# Side-chain swaps in a minibinder against a DUF309 protein

The target was a DUF309 domain-containing protein from Ignavibacteria, or possibly one domain of it. Its site was largely helical, with adjoining loops, and mixed aromatic, aliphatic and polar side chains.

Target sequence: MKDISIGINYFNSADFFLAHDFFEELWADCDREDRKFFQGLIQVSVGCYHLTCNNYSGALNQLNKGILKLNDYLPSYYNLNLIDFKNNIDKLIIELKGYFLNQSKKIDVGIIPTIKFN

Starting 87-residue minibinder: MEETEEERRERLRRLAEQLARYQESPEGRRLVEEAVNANEEELEELKERLRGLPLEERRLLFMAAMDRRKGVGTPAAKEIFREVAEI

Modelled complex:
Amino acid sequence: MKDISIGINYFNSADFFLAHDFFEELWADCDREDRKFFQGLIQVSVGCYHLTCNNYSGALNQLNKGILKLNDYLPSYYNLNLIDFKNNIDKLIIELKGYFLNQSKKIDVGIIPTIKFN
Amino acid sequence: MEETEEERRERLRRLAEQLARYQESPEGRRLVEEAVNANEEELEELKERLRGLPLEERRLLFMAAMDRRKGVGTPAAKEIFREVAEI
């Protein structure tokens, strides 16, 4: 299996398209126990990509699905600080929900968090 | 050279602005709809037109198709979008 850090670096560089594709490659080759974990990373990456394209409904949908999957791997998996990442993505989800409740201005894509290693 | 967190955020904002301008343009809207609704034969023909676009716009079309074509349609259609997106 290729090194997960490659996909994490794509994600942290805001290359969400490449991140999602790399995580799909890992998902295709992974053990059963890791399948949900990589699906979660794929969905969060796709959600962040949708946000950069002002597709707020697609972003919210994918971020919710992705975080739900990653919850099974808290607080840490593959030496990633997942609890920190989840907390920051939850803040982003709150912003997205607020948009739909109040039809507020565009969400600042700069608030998309990075994934940190422990 | 190391990118600061502020530089990363600003780069991301600029990318979002670029993609928004394309999606709001009449041509961008037409191509998105065309790509989302095309059958395999139409996608092969469209492929040549898509190759003339900046890579970021081709990848936007990939993701729009993945989002809106409900399961992408066929494996052949997904392969065309992957080729155009350079993955």

All structures and binding outcomes were computed, not measured. Each step was built on and compared with the best design so far, called the template. Residues belong to the binder unless assigned to the target.

## 1. L12I/Q23E/E79R/I87V

In helix 1, Leu12 packed against target Ala14, Phe16, Val109 and Ile112, and Gln23 hydrogen-bonded to the target Cys53 backbone. Terminal Ile87 touched target Phe17 and Asp21, while Glu79 had no steady partner. The variant ranked far worse. Ile12 lost target Phe16 and Ile112, and Glu23 lost the hydrogen bond, whereas Val87 kept its neighbors. Either loss may have contributed.

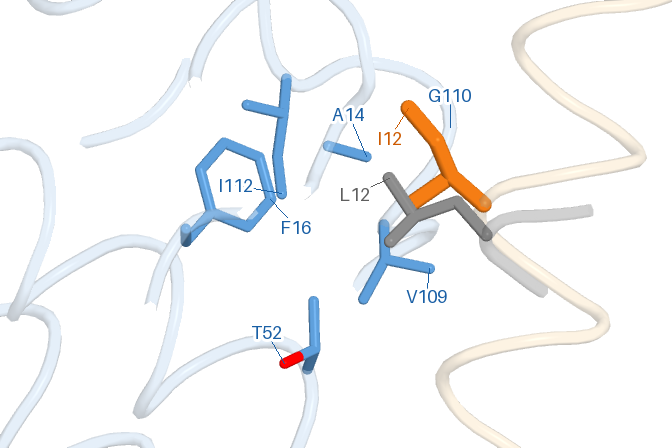
L12I is shown near target Ala14, Phe16, Val109 and Ile112, with the old side chain gray, the new one orange and target residues blue. Dashes in these pictures mark polar contacts in a single prediction; the description keeps to bonds found in a majority of the models.

## 2. L53Y/M66F/V72E/F81Y

None of these residues touched the target steadily: Leu53 and Val72 lay in loops, Met66 in helix 4 and Phe81 in helix 5. The modelled interface improved greatly, and the variant became the template. Phe66 packed against target Phe17 and Tyr49, while Tyr81 met target Phe17 and hydrogen-bonded to target Asp21. The binder shifted, bringing Leu15 and Leu19 onto target Thr52 and Cys53 as Arg59 and Leu60 disengaged. Aromatic packing plausibly helped, although no swap was isolated.

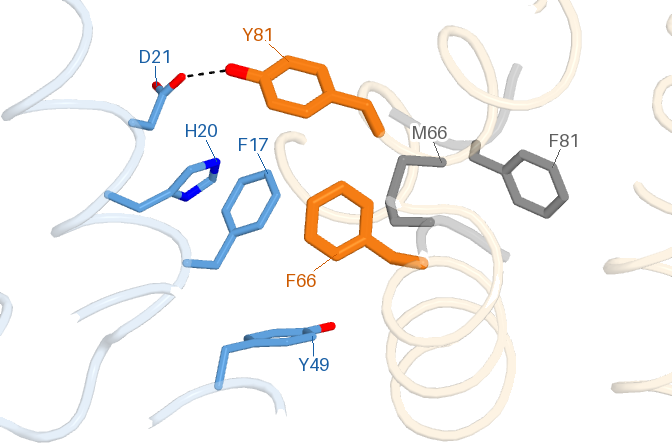
M66F and F81Y are overlaid near target Phe17, His20, Asp21 and Tyr49.

## 3. R8V/L19Q/D67I/A85G

Arg8 hydrogen-bonded to the backbone of target Asn12 and Ile112, and Asp67 to target His50 and Asn55. Leu19 rested on target Thr52 and Cys53, and Ala85 on target Phe17. The predicted effect was strongly negative. No reliable binding arrangement emerged, perhaps because hydrogen-bonding groups and nonpolar packing were sacrificed together.

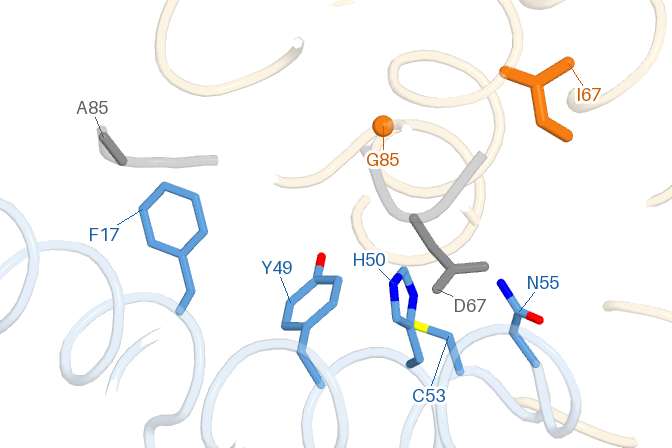
D67I and A85G are placed on the earlier pose near target Phe17, His50 and Asn55.

## 4. R9Q/L19I/Q23N/F66Y

Arg9 touched target Gly110, Leu19 covered target Thr52 and Cys53, and Gln23 now only grazed the latter. Phe66 lay against target Phe17 and Tyr49. These chemically modest swaps were predicted to be highly deleterious. The binder's placement became uncertain. Altered branching at position 19 or the added hydroxyl at 66 might have disturbed a close fit.

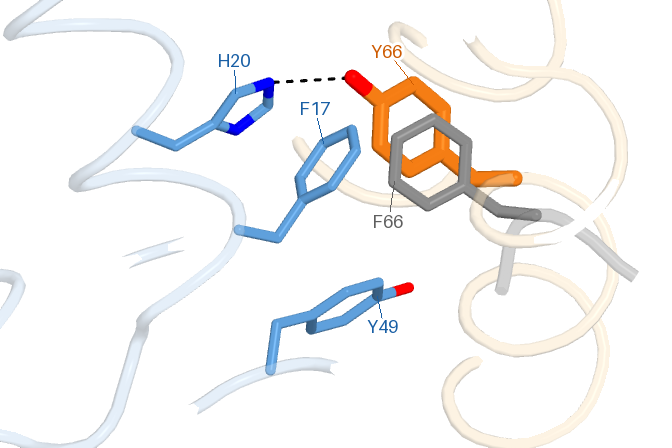
F66Y is shown beside target Phe17, His20 and Tyr49.

## 5. E5N/L12M/A20L

Glu5 brushed target Thr114, and Ala20 brushed target Asn54 and Lys106. Leu12 sat among target Ala14, Phe16, Thr52, Val109 and Ile112. The variant ranked much worse and could not be placed with confidence. Methionine may have filled the pocket poorly, or Leu20 may have crowded its neighbors.

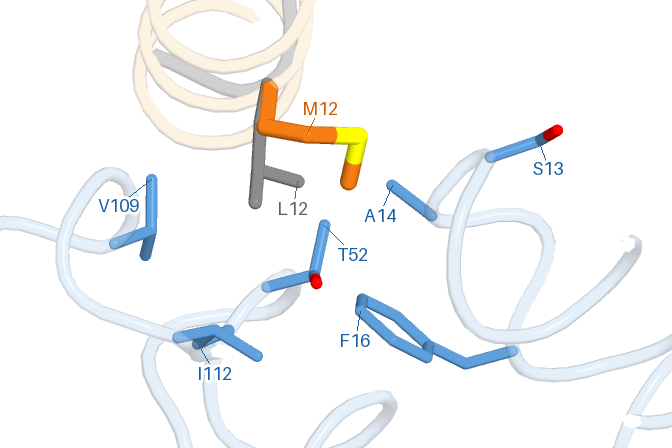
L12M is placed on the earlier pose near target Ala14, Phe16, Thr52 and Val109.

## 6. D67N

Asp67, in helix 4, hydrogen-bonded to target His50 and Asn55 and packed against target Cys53. The swap was predicted to be neutral, and the template was retained. Asn67 kept these interactions, suggesting that a compact polar group mattered more than negative charge.

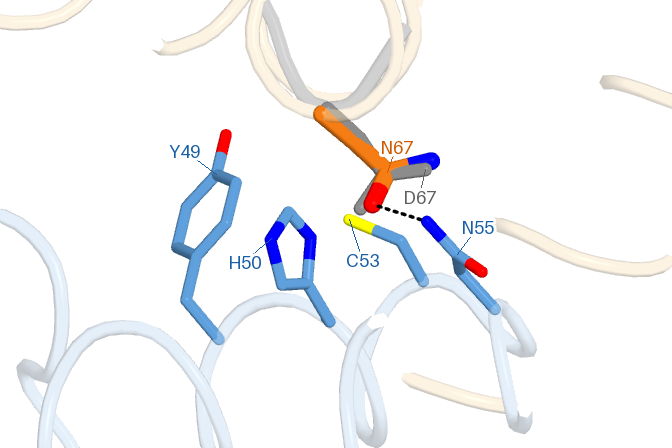
D67N is shown near target His50, Cys53 and Asn55.

## 7. M63R

Met63, also in helix 4, packed against target Tyr49 and shared a backbone hydrogen bond with it. With arginine there, the modelled interface deteriorated sharply. No dependable pose was found, probably because a long, charged side chain was hard to bury against this aromatic surface.

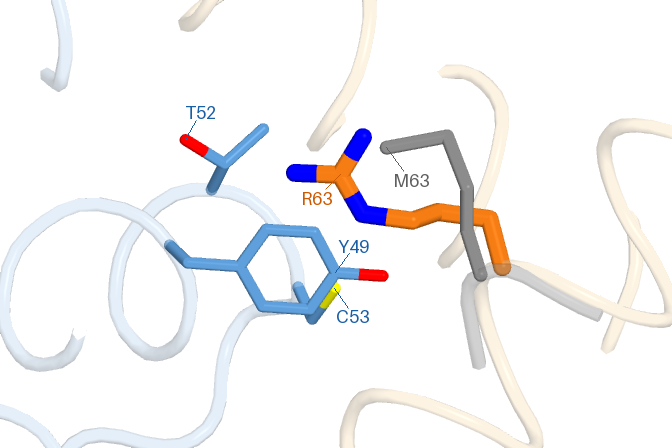
M63R is placed on the earlier pose near target Tyr49, Thr52 and Cys53.

## 8. I87L

Ile87 had no steady target contact in this template. Its isomer leucine ranked far worse. Leu87 also stayed clear of the target, while distant Leu12 lost target Thr52. The contacts did not explain so large an effect.

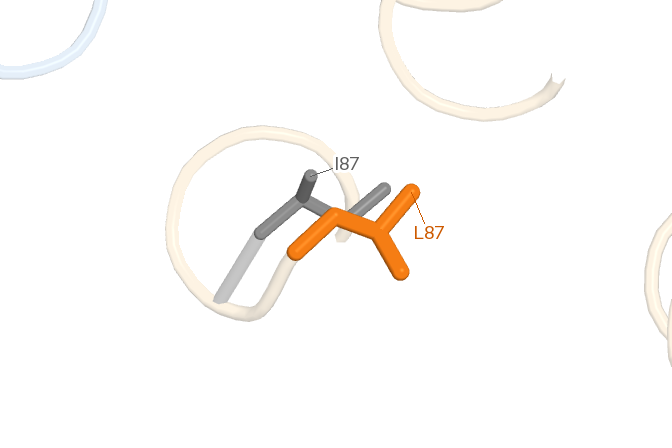
I87L is overlaid, with no target residue near enough to draw.

## 9. A16S

Ala16, in helix 1, packed against target Thr52 and Val109 and made a backbone hydrogen bond with target Asn54. The predicted effect was markedly negative. Ser16 added hydrogen bonds to target Asn54 and the Thr52 backbone, but Leu12 lost target Thr52 and Asp67 stopped packing against target Asn55. The new bonds apparently did not repay the cost of burying a hydroxyl and loosening the fit.

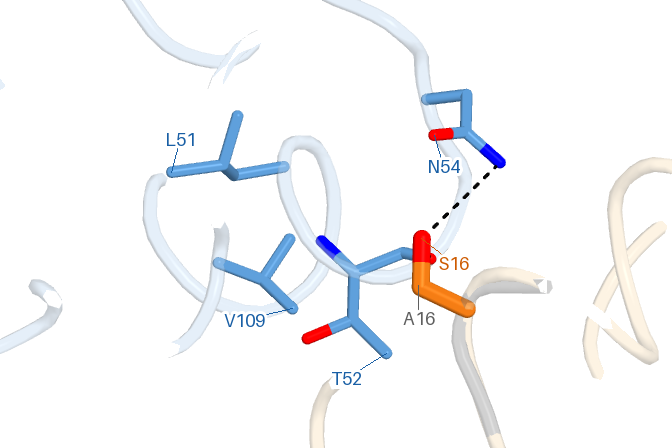
A16S is shown among target Leu51, Thr52, Asn54 and Val109.

## 10. D67Y

Asp67 supplied hydrogen bonds to target His50 and Asn55, alongside packing on target Cys53. Tyrosine was predicted to be strongly deleterious. Its ring lay against target Tyr49 and His50, but the hydrogen bonds vanished and Met63 stopped packing on target Tyr49. The ring was probably too bulky for this polar niche.

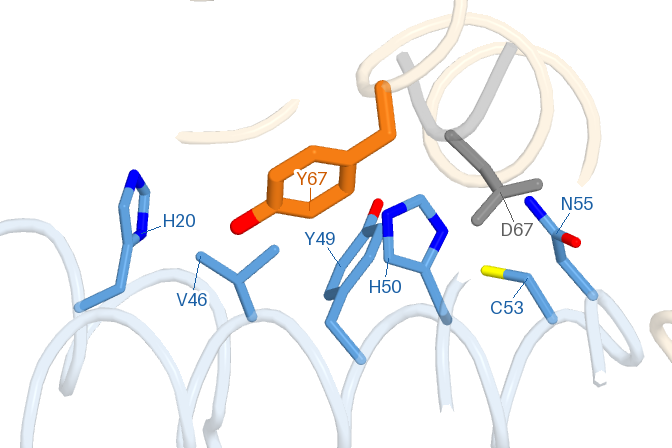
D67Y is shown near target Tyr49, His50, Cys53 and Asn55.

## 11. L12F

Leu12 occupied the largely nonpolar pocket lined by target Ala14, Phe16, Thr52, Val109 and Ile112. The modelled interface deteriorated severely, leaving the pose uncertain. Because this swap stood alone, it suggested that hydrophobicity was insufficient and that leucine's size and shape mattered.

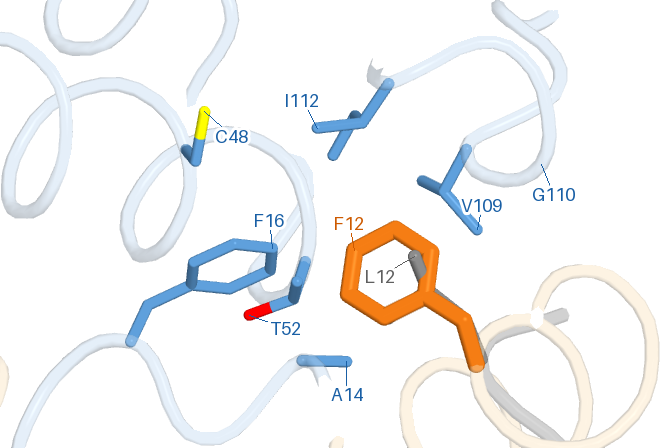
L12F is shown among target Ala14, Phe16, Thr52, Val109 and Ile112.

## 12. R8Y/R9I/R11I/V84L

Arg8 hydrogen-bonded to the backbone of target Asn12 and Ile112, and Arg11 to that of target Ser13. Arg9 touched target Gly110, and Val84 touched target Phe17. The variant ranked far worse, without a trustworthy pose. Losing the arginines' reach to backbone carbonyls was a plausible cause, though the larger Leu84 could also have interfered.

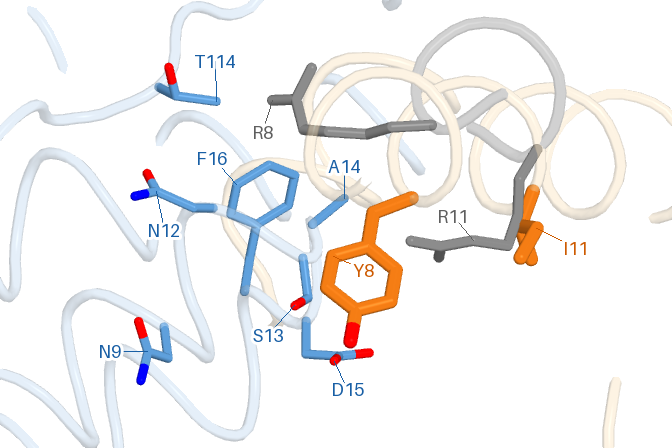
R8Y and R11I are placed on the earlier pose near target Asn12, Ser13 and Thr114.

## 13. V36A/N39T/D67S

Val36 in helix 2 and Asn39 in a loop lacked steady target contacts, while Asp67 bonded to target His50 and Asn55. The combination was predicted to be beneficial and became the template. Ser67 bonded to the same partners through its side chain and backbone, and packed against target Tyr49 and Cys53. Lys78 gained a hydrogen bond to target His20, although Lys70 lost its salt bridge to target Glu24 and Tyr81 its bond to target Asp21. Small, polar serine may have seated more closely, but the other swaps could have acted indirectly.

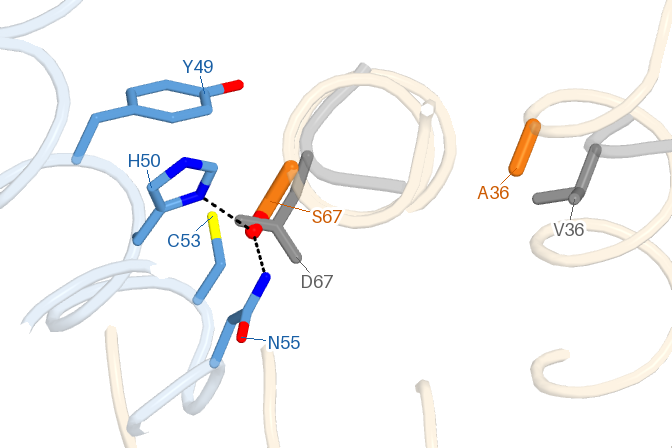
D67S and V36A are shown with target Tyr49, His50, Cys53 and Asn55.

## 14. K70D

Lys70, in the loop after helix 4, now had no steady partner. The charge reversal ranked worse. Asp70 only grazed target Val46, His50 and Gln62, and Lys78 lost a salt bridge to target Asp21. Added negative charge may have been unfavorable near target Asp21 and Glu24.

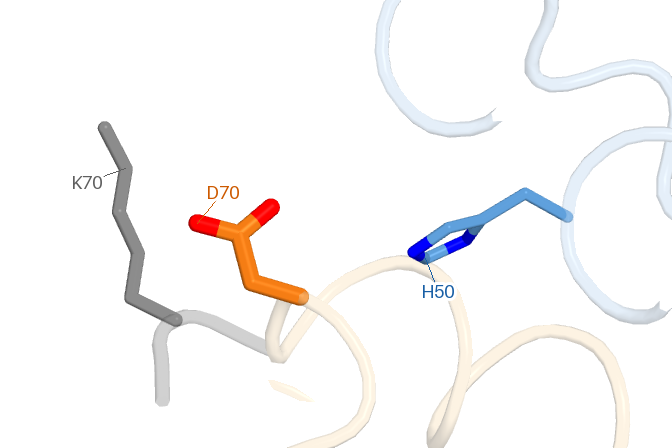
K70D is overlaid near target His50.

## 15. L12F/R82E/I87E

Leu12 filled its pocket, Arg82 touched target Phe17 and formed a salt bridge with target Asp21, and Ile87 had no steady contact. The predicted effect was large and negative. The pose shifted, Phe12 lost target Thr52 while reaching target Ile112, and Glu82 placed like charge beside target Asp21. Repulsion may have compounded the penalty seen for L12F alone.

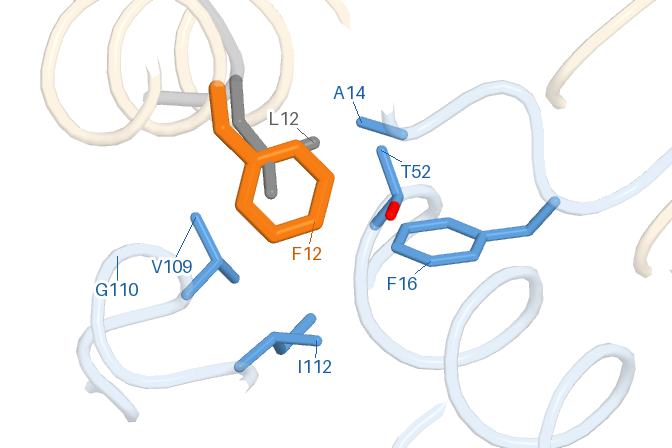
L12F is shown near target Ala14, Phe16, Val109 and Ile112.

## 16. E86S

Glu86, at the end of helix 5, made no steady target contact. The modelled interface improved, and this variant became the template. Ser86 made no lasting contact either, but Lys70 regained target Glu24 and packed on target Val46, and Gln23 hydrogen-bonded to target Asn54. Glu72 no longer lay close to the like-charged target Glu24, while Lys78 lost its bond to target His20. The benefit seemed indirect, possibly reflecting less negative charge near an acidic patch.

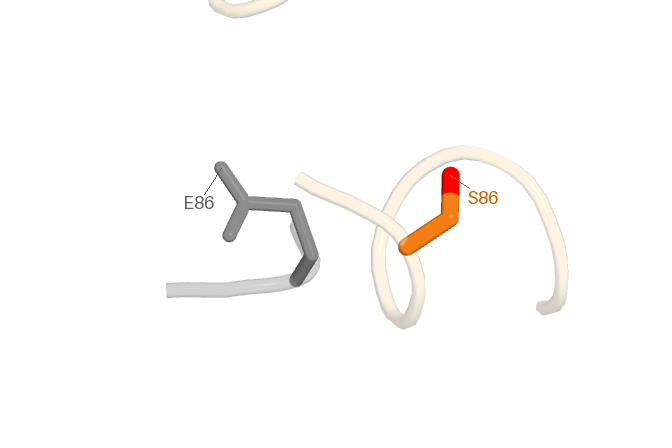
E86S is overlaid, with no target residue within drawing range.

## 17. A20S

Ala20, in helix 1, made a backbone hydrogen bond with target Asn54. The variant ranked about the same and was not carried forward. Ser20 preserved that bond, which needed no particular side chain, although Gln23 lost its own bond to target Asn54.

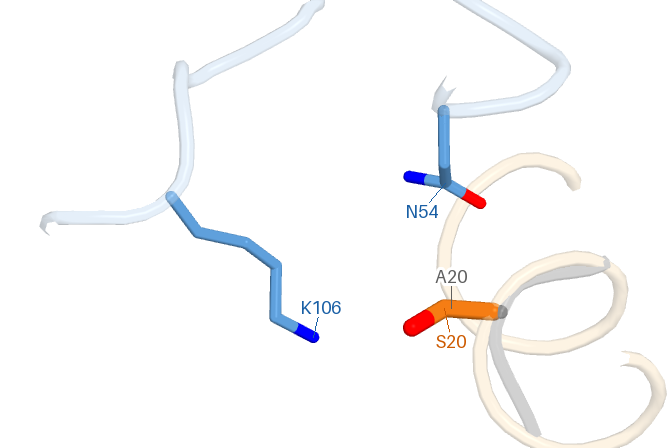
A20S is shown beside target Asn54 and Lys106.

## 18. V84P

Val84, in helix 5, packed against target Phe17. Proline was predicted to be very deleterious. Pro84 left the target, Leu12 lost target Phe16 and Thr52, and Gln23 lost target Asn54, although Lys78 regained target Asp21. Lacking a backbone NH, proline may have distorted the helix end and unsettled the wider fit.

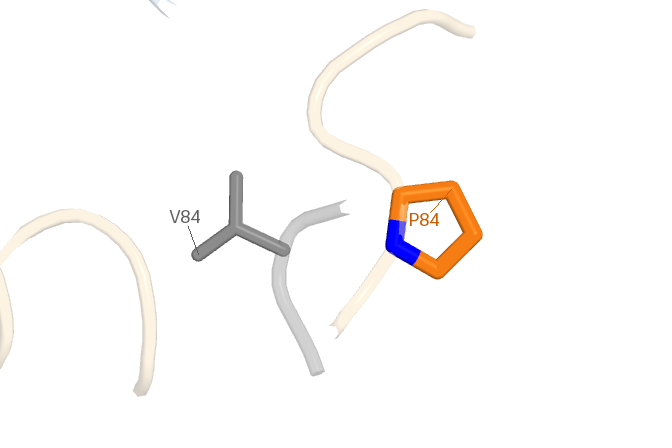
V84P is overlaid, with no target residue close enough to appear.

## Final design and predicted preferences

The best design came from step 16 and carried V36A/N39T/L53Y/M66F/D67S/V72E/F81Y/E86S. It ranked far better than the start, with a confidently predicted interface.

Final sequence: MEETEEERRERLRRLAEQLARYQESPEGRRLVEEAANATEEELEELKERLRGYPLEERRLLFMAAFSRRKGEGTPAAKEIYREVASI

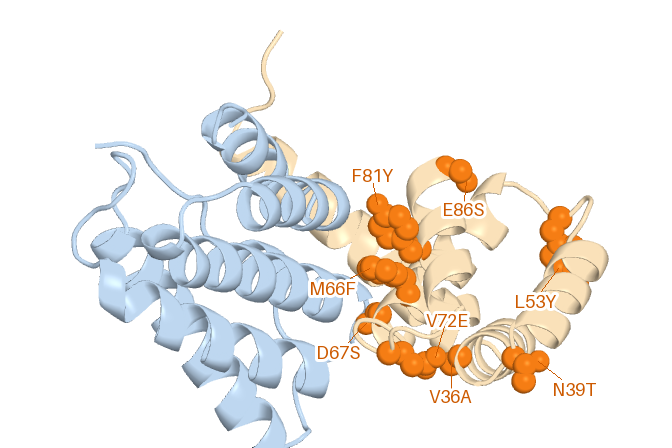
The final complex is shown with the target pale blue, the binder pale orange and side chains differing from the start as orange spheres.

Along helix 1, the predictions favored leucine at 12 in the target pocket around Phe16 and Val109, and alanine at 16 against target Val109. Leu15 and Leu19 covered target Thr52. Arg8 and Arg11 bonded to the target backbone and Arg13 paired with target Asp108, although their separate contributions were untested.

Across helices 4 and 5, the favored designs covered target Phe17 and Tyr49 with nonpolar and aromatic side chains: Met63, Phe66, Tyr81, Val84 and Ala85. Position 67 suited a compact hydrogen-bonding residue facing target His50 and Asn55. Near the acidic target Asp21 and Glu24, the predictions favored lysine over aspartate at 70 and serine over glutamate at 86.

They argued against bulky rings at 12 or 67, a hydroxyl at 16, arginine at 63, proline at 84 and, without a clear structural reason, leucine at 87.